Reshaping a nanobody against a bacterial UPF0235 protein

The target is DMF54_14045, a small bacterial protein of the UPF0235 family. Its modelled binding site spans the end of a helix and the neighbouring strands and loops.

Target sequence: MELRVKVVPGASRSEIAGILGDRLKVRVAAPPEAGKANRALLDLLTTWLGVREVEIVAGHSAAKKTVRVRGLSSVPGWGDSEER

Starting nanobody: QVQLVESGGGLVQAGGSLRLSCAASGITFSNYDMAWYRQDPGKQRALVARIISGGGTIYDDSVKGRFTISRDNAKNTVHLQMNSLKPEDTAVYYCNAFDLRNTRAYWGQGTQVTVSS

In silico complex, binder last:
Amino acid sequence: MELRVKVVPGASRSEIAGILGDRLKVRVAAPPEAGKANRALLDLLTTWLGVREVEIVAGHSAAKKTVRVRGLSSVPGWGDSEER
Amino acid sequence: QVQLVESGGGLVQAGGSLRLSCAASGITFSNYDMAWYRQDPGKQRALVARIISGGGTIYDDSVKGRFTISRDNAKNTVHLQMNSLKPEDTAVYYCNAFDLRNTRAYWGQGTQVTVSS
Repeated sequence: MELRVKVVPGASRSEIAGILGDRLKVRVAAPPEAGKANRALLDLLTTWLGVREVEIVAGHSAAKKTVRVRGLSSVPGWGDSEER
Repeated sequence: QVQLVESGGGLVQAGGSLRLSCAASGITFSNYDMAWYRQDPGKQRALVARIISGGGTIYDDSVKGRFTISRDNAKNTVHLQMNSLKPEDTAVYYCNAFDLRNTRAYWGQGTQVTVSS
């Protein structure tokens, strides 16, 4: 499946802040430098989804990212949700 | 503080059904996602199904269409309806609560599911 996320770097702690529209909002306790925030995002998602293959496939240097997760499927309305 | 107690496991014939339940205490649902994981001997726990705050669900591809995760916010319970069971579904099943605000995971003690041919 593919997850659409919005990453807020520089937080005091990492958290999953909720869903806003079609995006998972994620705060990471890492500086905004793309490599550091991206690593923190992947570590968080690996923990949240339980040791699955997780990779950023779009938006490596942007706050809005797409992450691919293999072997899992979401119900319609999240990850691959319709526009609203 | 967070406590998770699973129930509903047991022995069932292939093609049968079971309903797992997890009673949670010390939990405020807006702060937690709930999930079921399975563990095979000698392997790491693997996600079976997750229900996020707000109602979205995620399934392992091998159980999609057969298993349904649901939550009852009034009772602080999460369920896994397991239909069309196969011998390959045999495992220890664990309830999981994931704290969205500090990214900590909490686990129940596990319940055995055994599917006989």

Every structure and binding outcome here comes from computation, not experiment. Residues are numbered sequentially along each chain, without an antibody scheme.

At the start, the binder's Asp33, Arg50 and Phe98, one from each CDR loop, meet Trp48 on the target helix. CDR2 also pairs its backbone with target Ser73 and Val75, while CDR3 reaches target Arg13, Ser14 and Ile16. Each variant is built on the best design so far, the template, and compared with it.

The first variant is F98H, and predicted affinity decreases. The binder's Phe98, in CDR3, rests against target Ile16, Thr47 and Trp48. With histidine there, the binder cannot be placed reliably. A smaller, more polar ring is probably a poorer match for this largely hydrophobic patch.

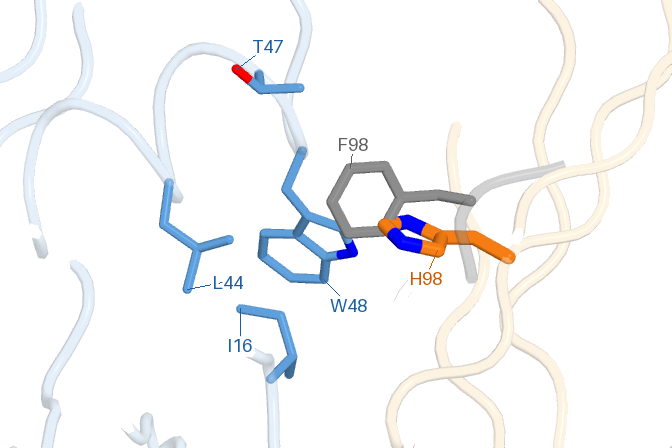
F98H beside target Ile16, Leu44, Thr47 and Trp48, with the old side chain gray, the new one orange and target residues blue. Each close-up shows one of several predicted models, with close polar atoms joined by dashes; a bond that most other predictions lack is treated as absent in the text.

With R50K+L100N, the modelled interface improves. Like the arginine, binder Lys50 lies against target Trp48 and hydrogen bonds to its backbone. Binder Asn100 keeps the leucine's backbone bond and packing with target Ile16, although binder Phe98 loses touch with that residue. These contacts do not explain the gain or show which substitution supplies it. Both enter the template.

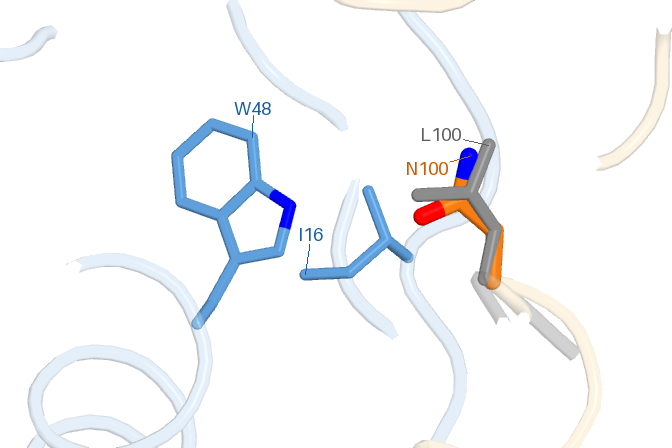
L100N, shown with target Ile16 and Trp48.

R101L+N102I is expected to reduce affinity. The binder's backbone at 101 still bonds to target Arg13, which the new Ile102 only grazes. Elsewhere, binder Tyr37 parts from target Gly50, and binder Thr103 from target Ser14. The two hydrophobic side chains seem to find little to bury themselves against.

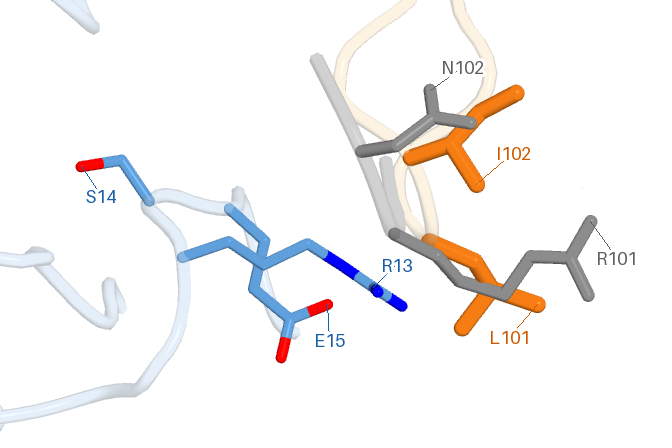
R101L+N102I near target Arg13, Ser14 and Glu15.

For F98Q+N102I, predicted binding is weaker. Binder Gln98 only brushes target Thr47 and Trp48, where the phenylalanine sat snugly. The pose shifts so that binder Ile102 meets those residues, along with target Ile16 and Leu44, while binder Arg101 loses its backbone bond to target Arg13 and brings its positive charge close to it. The patch apparently draws in a hydrophobic replacement at a cost to the loop.

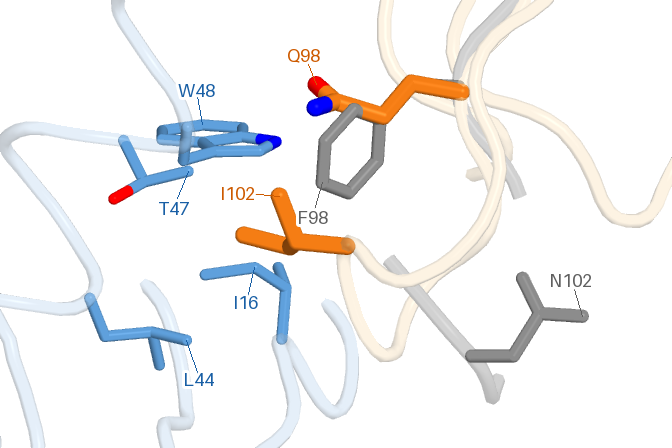
F98Q+N102I with target Ile16, Leu44, Thr47 and Trp48, the old binder laid onto the new pose.

The T57I+T103H variant is expected to be a weaker binder. Binder Ile57 adds packing against target Val75, and binder His103 adds a hydrogen bond to the backbone of target Ser14. However, the backbone bond between binder Asn100 and target Ile16 disappears, as does binder Tyr37's contact with target Gly50. Those losses may outweigh the local gains.

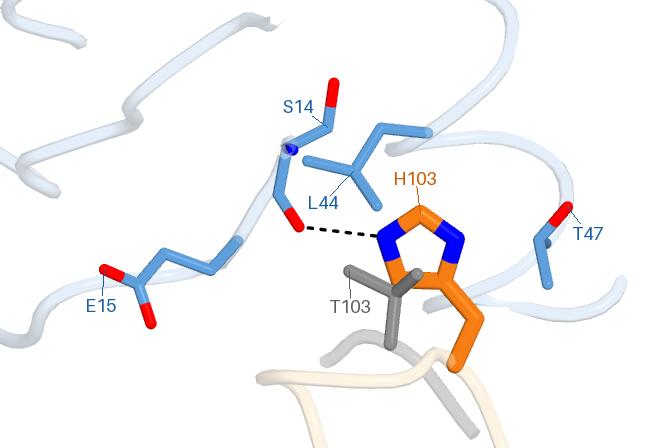
T103H among target Ser14, Glu15, Leu44 and Thr47.

With Y59G+F98Y, predicted affinity decreases sharply. Binder Gly59 still pairs with the backbone of target Ser73, but has no ring to cover target Val75 and may loosen the strand. Binder Tyr98 stays against target Thr47 and Trp48, bringing a hydroxyl to a mostly nonpolar area. Either substitution could be responsible.

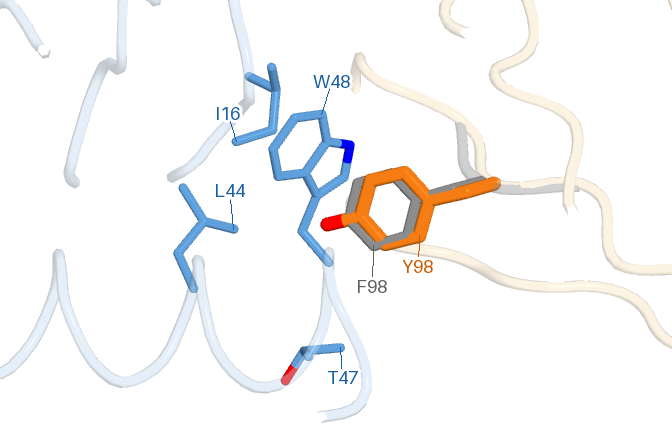
F98Y with target Ile16, Leu44, Thr47 and Trp48.

Next is Y59R+R101Y, and the modelled interface deteriorates. Binder Arg59 preserves the contacts with target Ser73 and Val75, and binder Tyr101 gains packing and a hydrogen bond with target Arg13. The framework's Lys64 does lose target Ser73, but the contacts offer no clear explanation.

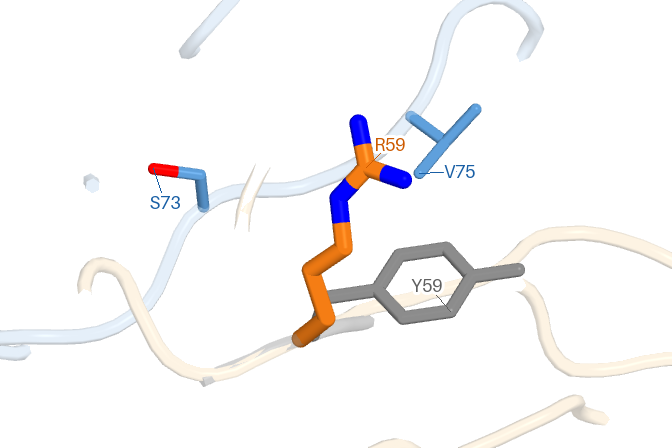
Y59R beside target Ser73 and Val75.

I58A+R101N is expected to reduce affinity greatly, and no dependable pose emerges. In the template, binder Ile58 nestles among target Met1, Trp48, Leu72 and Trp78. Alanine would leave much of that hydrophobic space empty. This is a plausible cause, though it cannot be separated from replacing binder Arg101 near target Arg13.

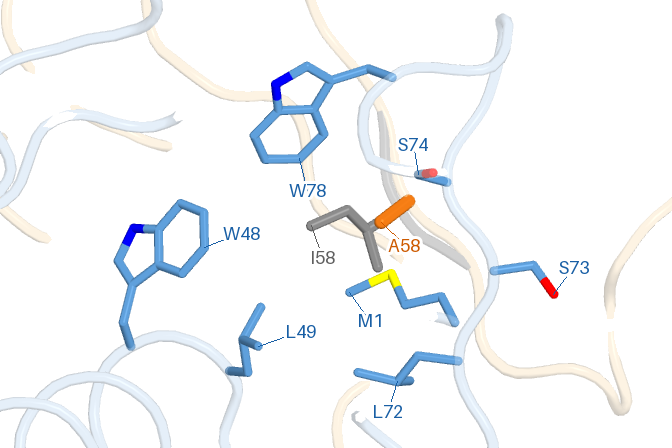
I58A laid onto the template's pose, with target residues including Met1, Trp48, Leu72 and Trp78.

Predicted binding is weaker for T57L+R101Q. Both binder positions keep their backbone hydrogen bonds, and Leu57 adds contact with target Val75. Binder Thr103 trades its packing on target Ser14 for a hydrogen bond. The cause is unclear, but again a variant with more hydrophobic bulk at 57 falls short.

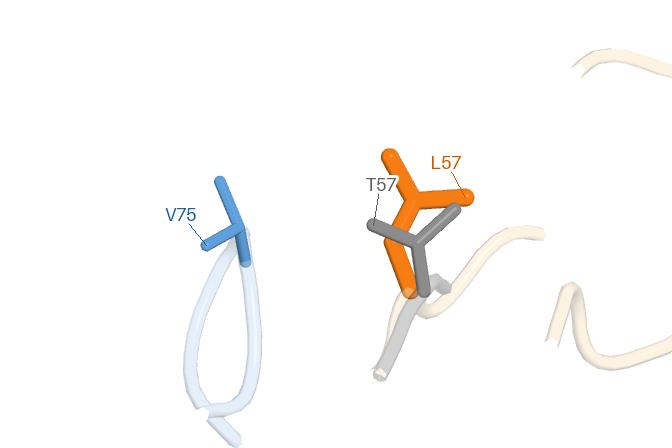
T57L next to target Val75.

The K50R+I52D variant is expected to be a much weaker binder, and its placement is uncertain. Binder Ile52 normally touches target Ile19, Trp48 and Trp78, where burying a charged aspartate would probably be costly. Position 50 also reverts to arginine, which the starting design accommodates but which may contribute.

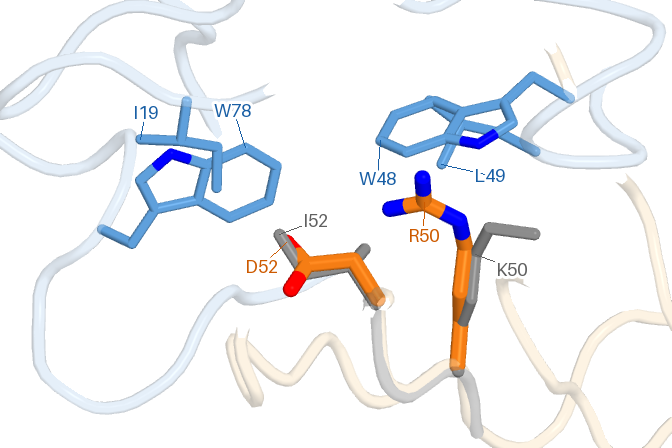
K50R+I52D laid onto the template's pose, with target Ile19, Trp48, Leu49 and Trp78.

With R101Q alone, predicted affinity decreases. The backbone bond to target Arg13 survives, but binder Asn100 loses its backbone bond to target Ile16, and binder Tyr37 and Thr103 slip off target Gly50 and Ser14, respectively. The arginine may therefore help indirectly, by influencing how CDR3 sits.

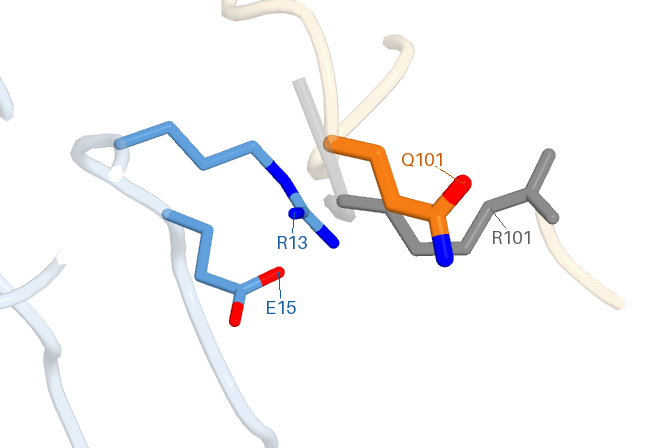
R101Q near target Arg13 and Glu15.

The modelled interface deteriorates badly with D33L+F98L, leaving no trustworthy pose. Leucine cannot reproduce the hydrogen bond from binder Asp33 to target Trp48, and at 98 it lacks the flat ring that lay against target Thr47 and Trp48. Disturbing two partners of the same tryptophan may be more than the interface tolerates.

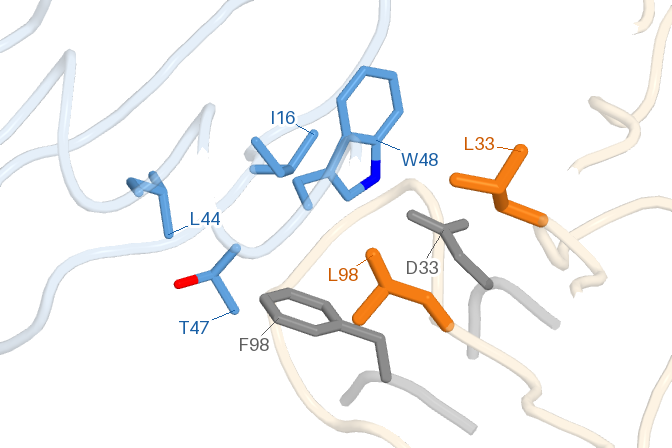
D33L+F98L with target Ile16, Leu44, Thr47 and Trp48.

G56N is expected to enhance affinity. The binder's Gly56, in CDR2, has no consistent contact with the target, whereas asparagine reaches target Ile19. The gain belongs to this substitution alone, and may come from extending the interface without giving up an existing contact. Asn56 joins the template.

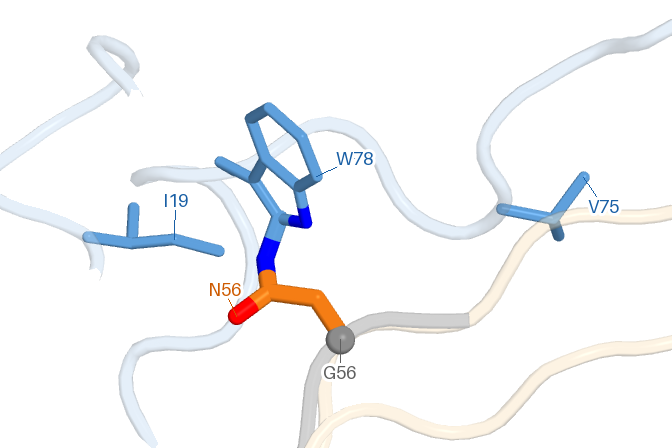
G56N with target Ile19, Val75 and Trp78.

For I52F, predicted binding is much weaker. The binder's isoleucine touches target Ile19 and Trp48, while phenylalanine meets target Trp48 and Trp78. Binder Leu47 also loses target Leu49, and binder Ile58 loses target Leu72. The ring is suitably hydrophobic but probably too bulky, prying neighbouring contacts apart.

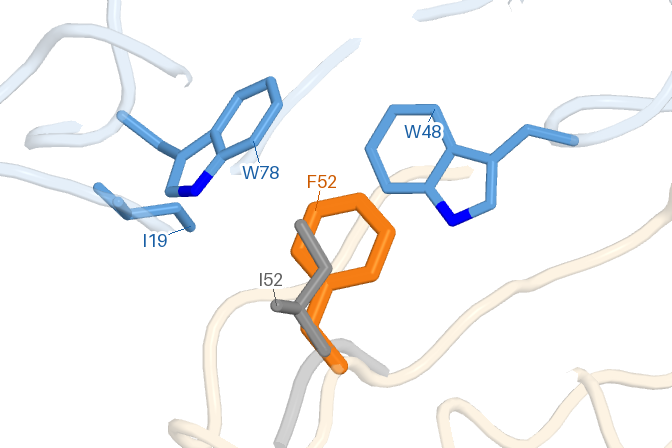
I52F among target Ile19, Trp48 and Trp78.

With N100V+T103N, predicted affinity decreases steeply. Binder Val100 still touches target Ile16 but loses the backbone bond, perhaps because valine branches so close to the main chain. Binder Asn103 merely skims target Ser14, where threonine contacted target Ser14, Glu15 and Leu44. A new salt bridge from binder Asp60 to target Arg52 does not compensate.

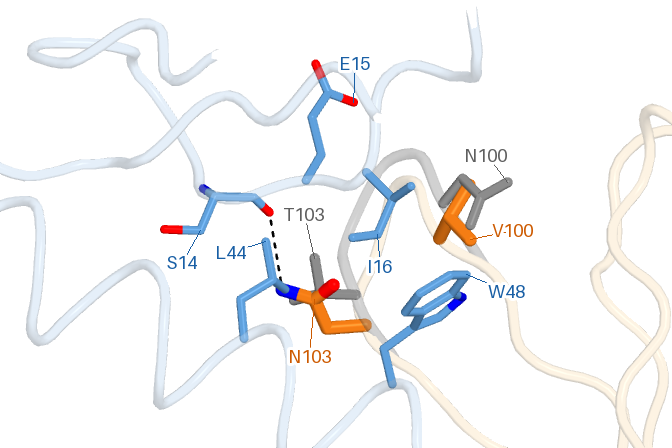
N100V+T103N with target Ser14, Glu15, Ile16, Leu44 and Trp48.

F98G+R101G is expected to be a far weaker binder, with no reliable pose. It removes the binder's ring from target Thr47 and Trp48 and the side chain near target Arg13. Two glycines also probably make CDR3 more flexible, and so costlier to hold in a bound shape.

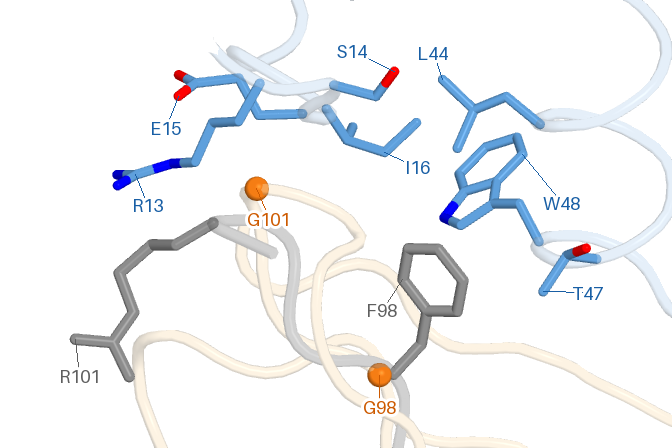
F98G+R101G laid onto the template's pose, with target residues including Arg13, Ile16, Thr47 and Trp48.

With I52L+A105L, predicted affinity increases. Binder Leu52 stays on target Trp48 and exchanges target Ile19 for Trp78, changing shape without adding bulk. Binder Leu105 reaches target Thr47, whereas alanine made no lasting contact. Either or both could improve the hydrophobic fit around the helix, and both pass into the template.

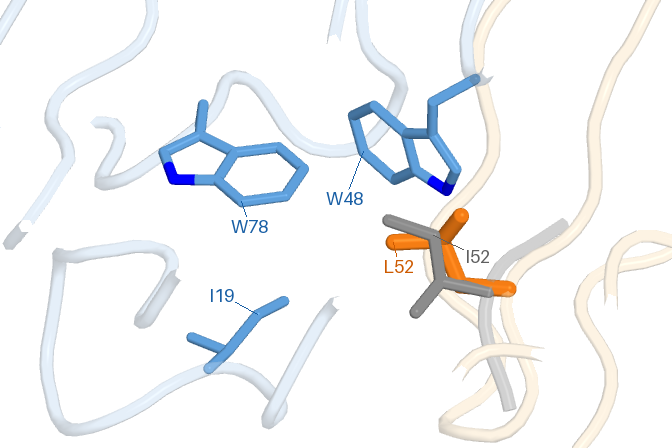
I52L beside target Ile19, Trp48 and Trp78.

K50R+N102W is expected to reduce affinity substantially. Binder Arg50 makes the same contacts with target Trp48 as lysine. Binder Asn102 now rests on target Arg13 in the template, but tryptophan finds no stable partner. Binder Ile58 loses target Ser74, binder Phe98 loses target Thr47, and the backbone bond to target Ile16 breaks, suggesting that one or both larger side chains unsettle the fit.

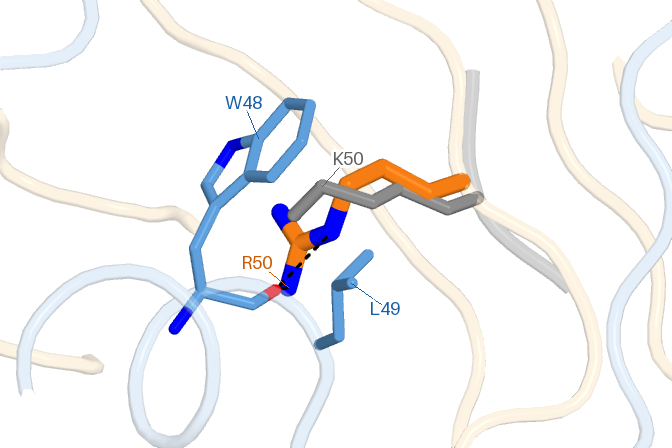
K50R next to target Trp48 and Leu49.

The best design overall carries R50K+I52L+G56N+L100N+A105L. Its predicted binding is much stronger than the starting nanobody's, though confidence in the modelled interface is only moderate.

Final sequence: QVQLVESGGGLVQAGGSLRLSCAASGITFSNYDMAWYRQDPGKQRALVAKILSGGNTIYDDSVKGRFTISRDNAKNTVHLQMNSLKPEDTAVYYCNAFDNRNTRLYWGQGTQVTVSS

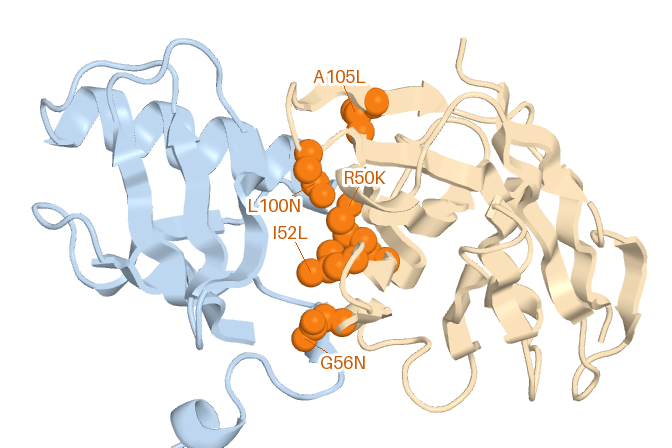
The final complex, with the target pale blue, the binder pale orange and side chains that differ from the start as orange spheres.

The predictions favor a binder that closely surrounds target Trp48. On the binder, that means phenylalanine at 98, hydrogen-bonding Asp33 and Lys50, and a medium aliphatic side chain such as leucine at 52. Binder Ile58 and Tyr59 supply hydrophobic cover along the target strand, while backbone bonds from binder positions 57, 59, 61 and 100 hold target Val75, Ser73, Gly71 and Ile16.

Small binder residues at the rim appear to offer room to grow, as with Asn56 and Leu105, although Asn56's contact with target Ile19 does not persist in the final model. The predictions also favor keeping the binder's Arg101, Asn102 and Thr103. They argue against replacing Phe98, putting a charge or a large ring at 52, trimming 58 or 59, and gaining local contacts at the expense of the backbone bond to target Ile16.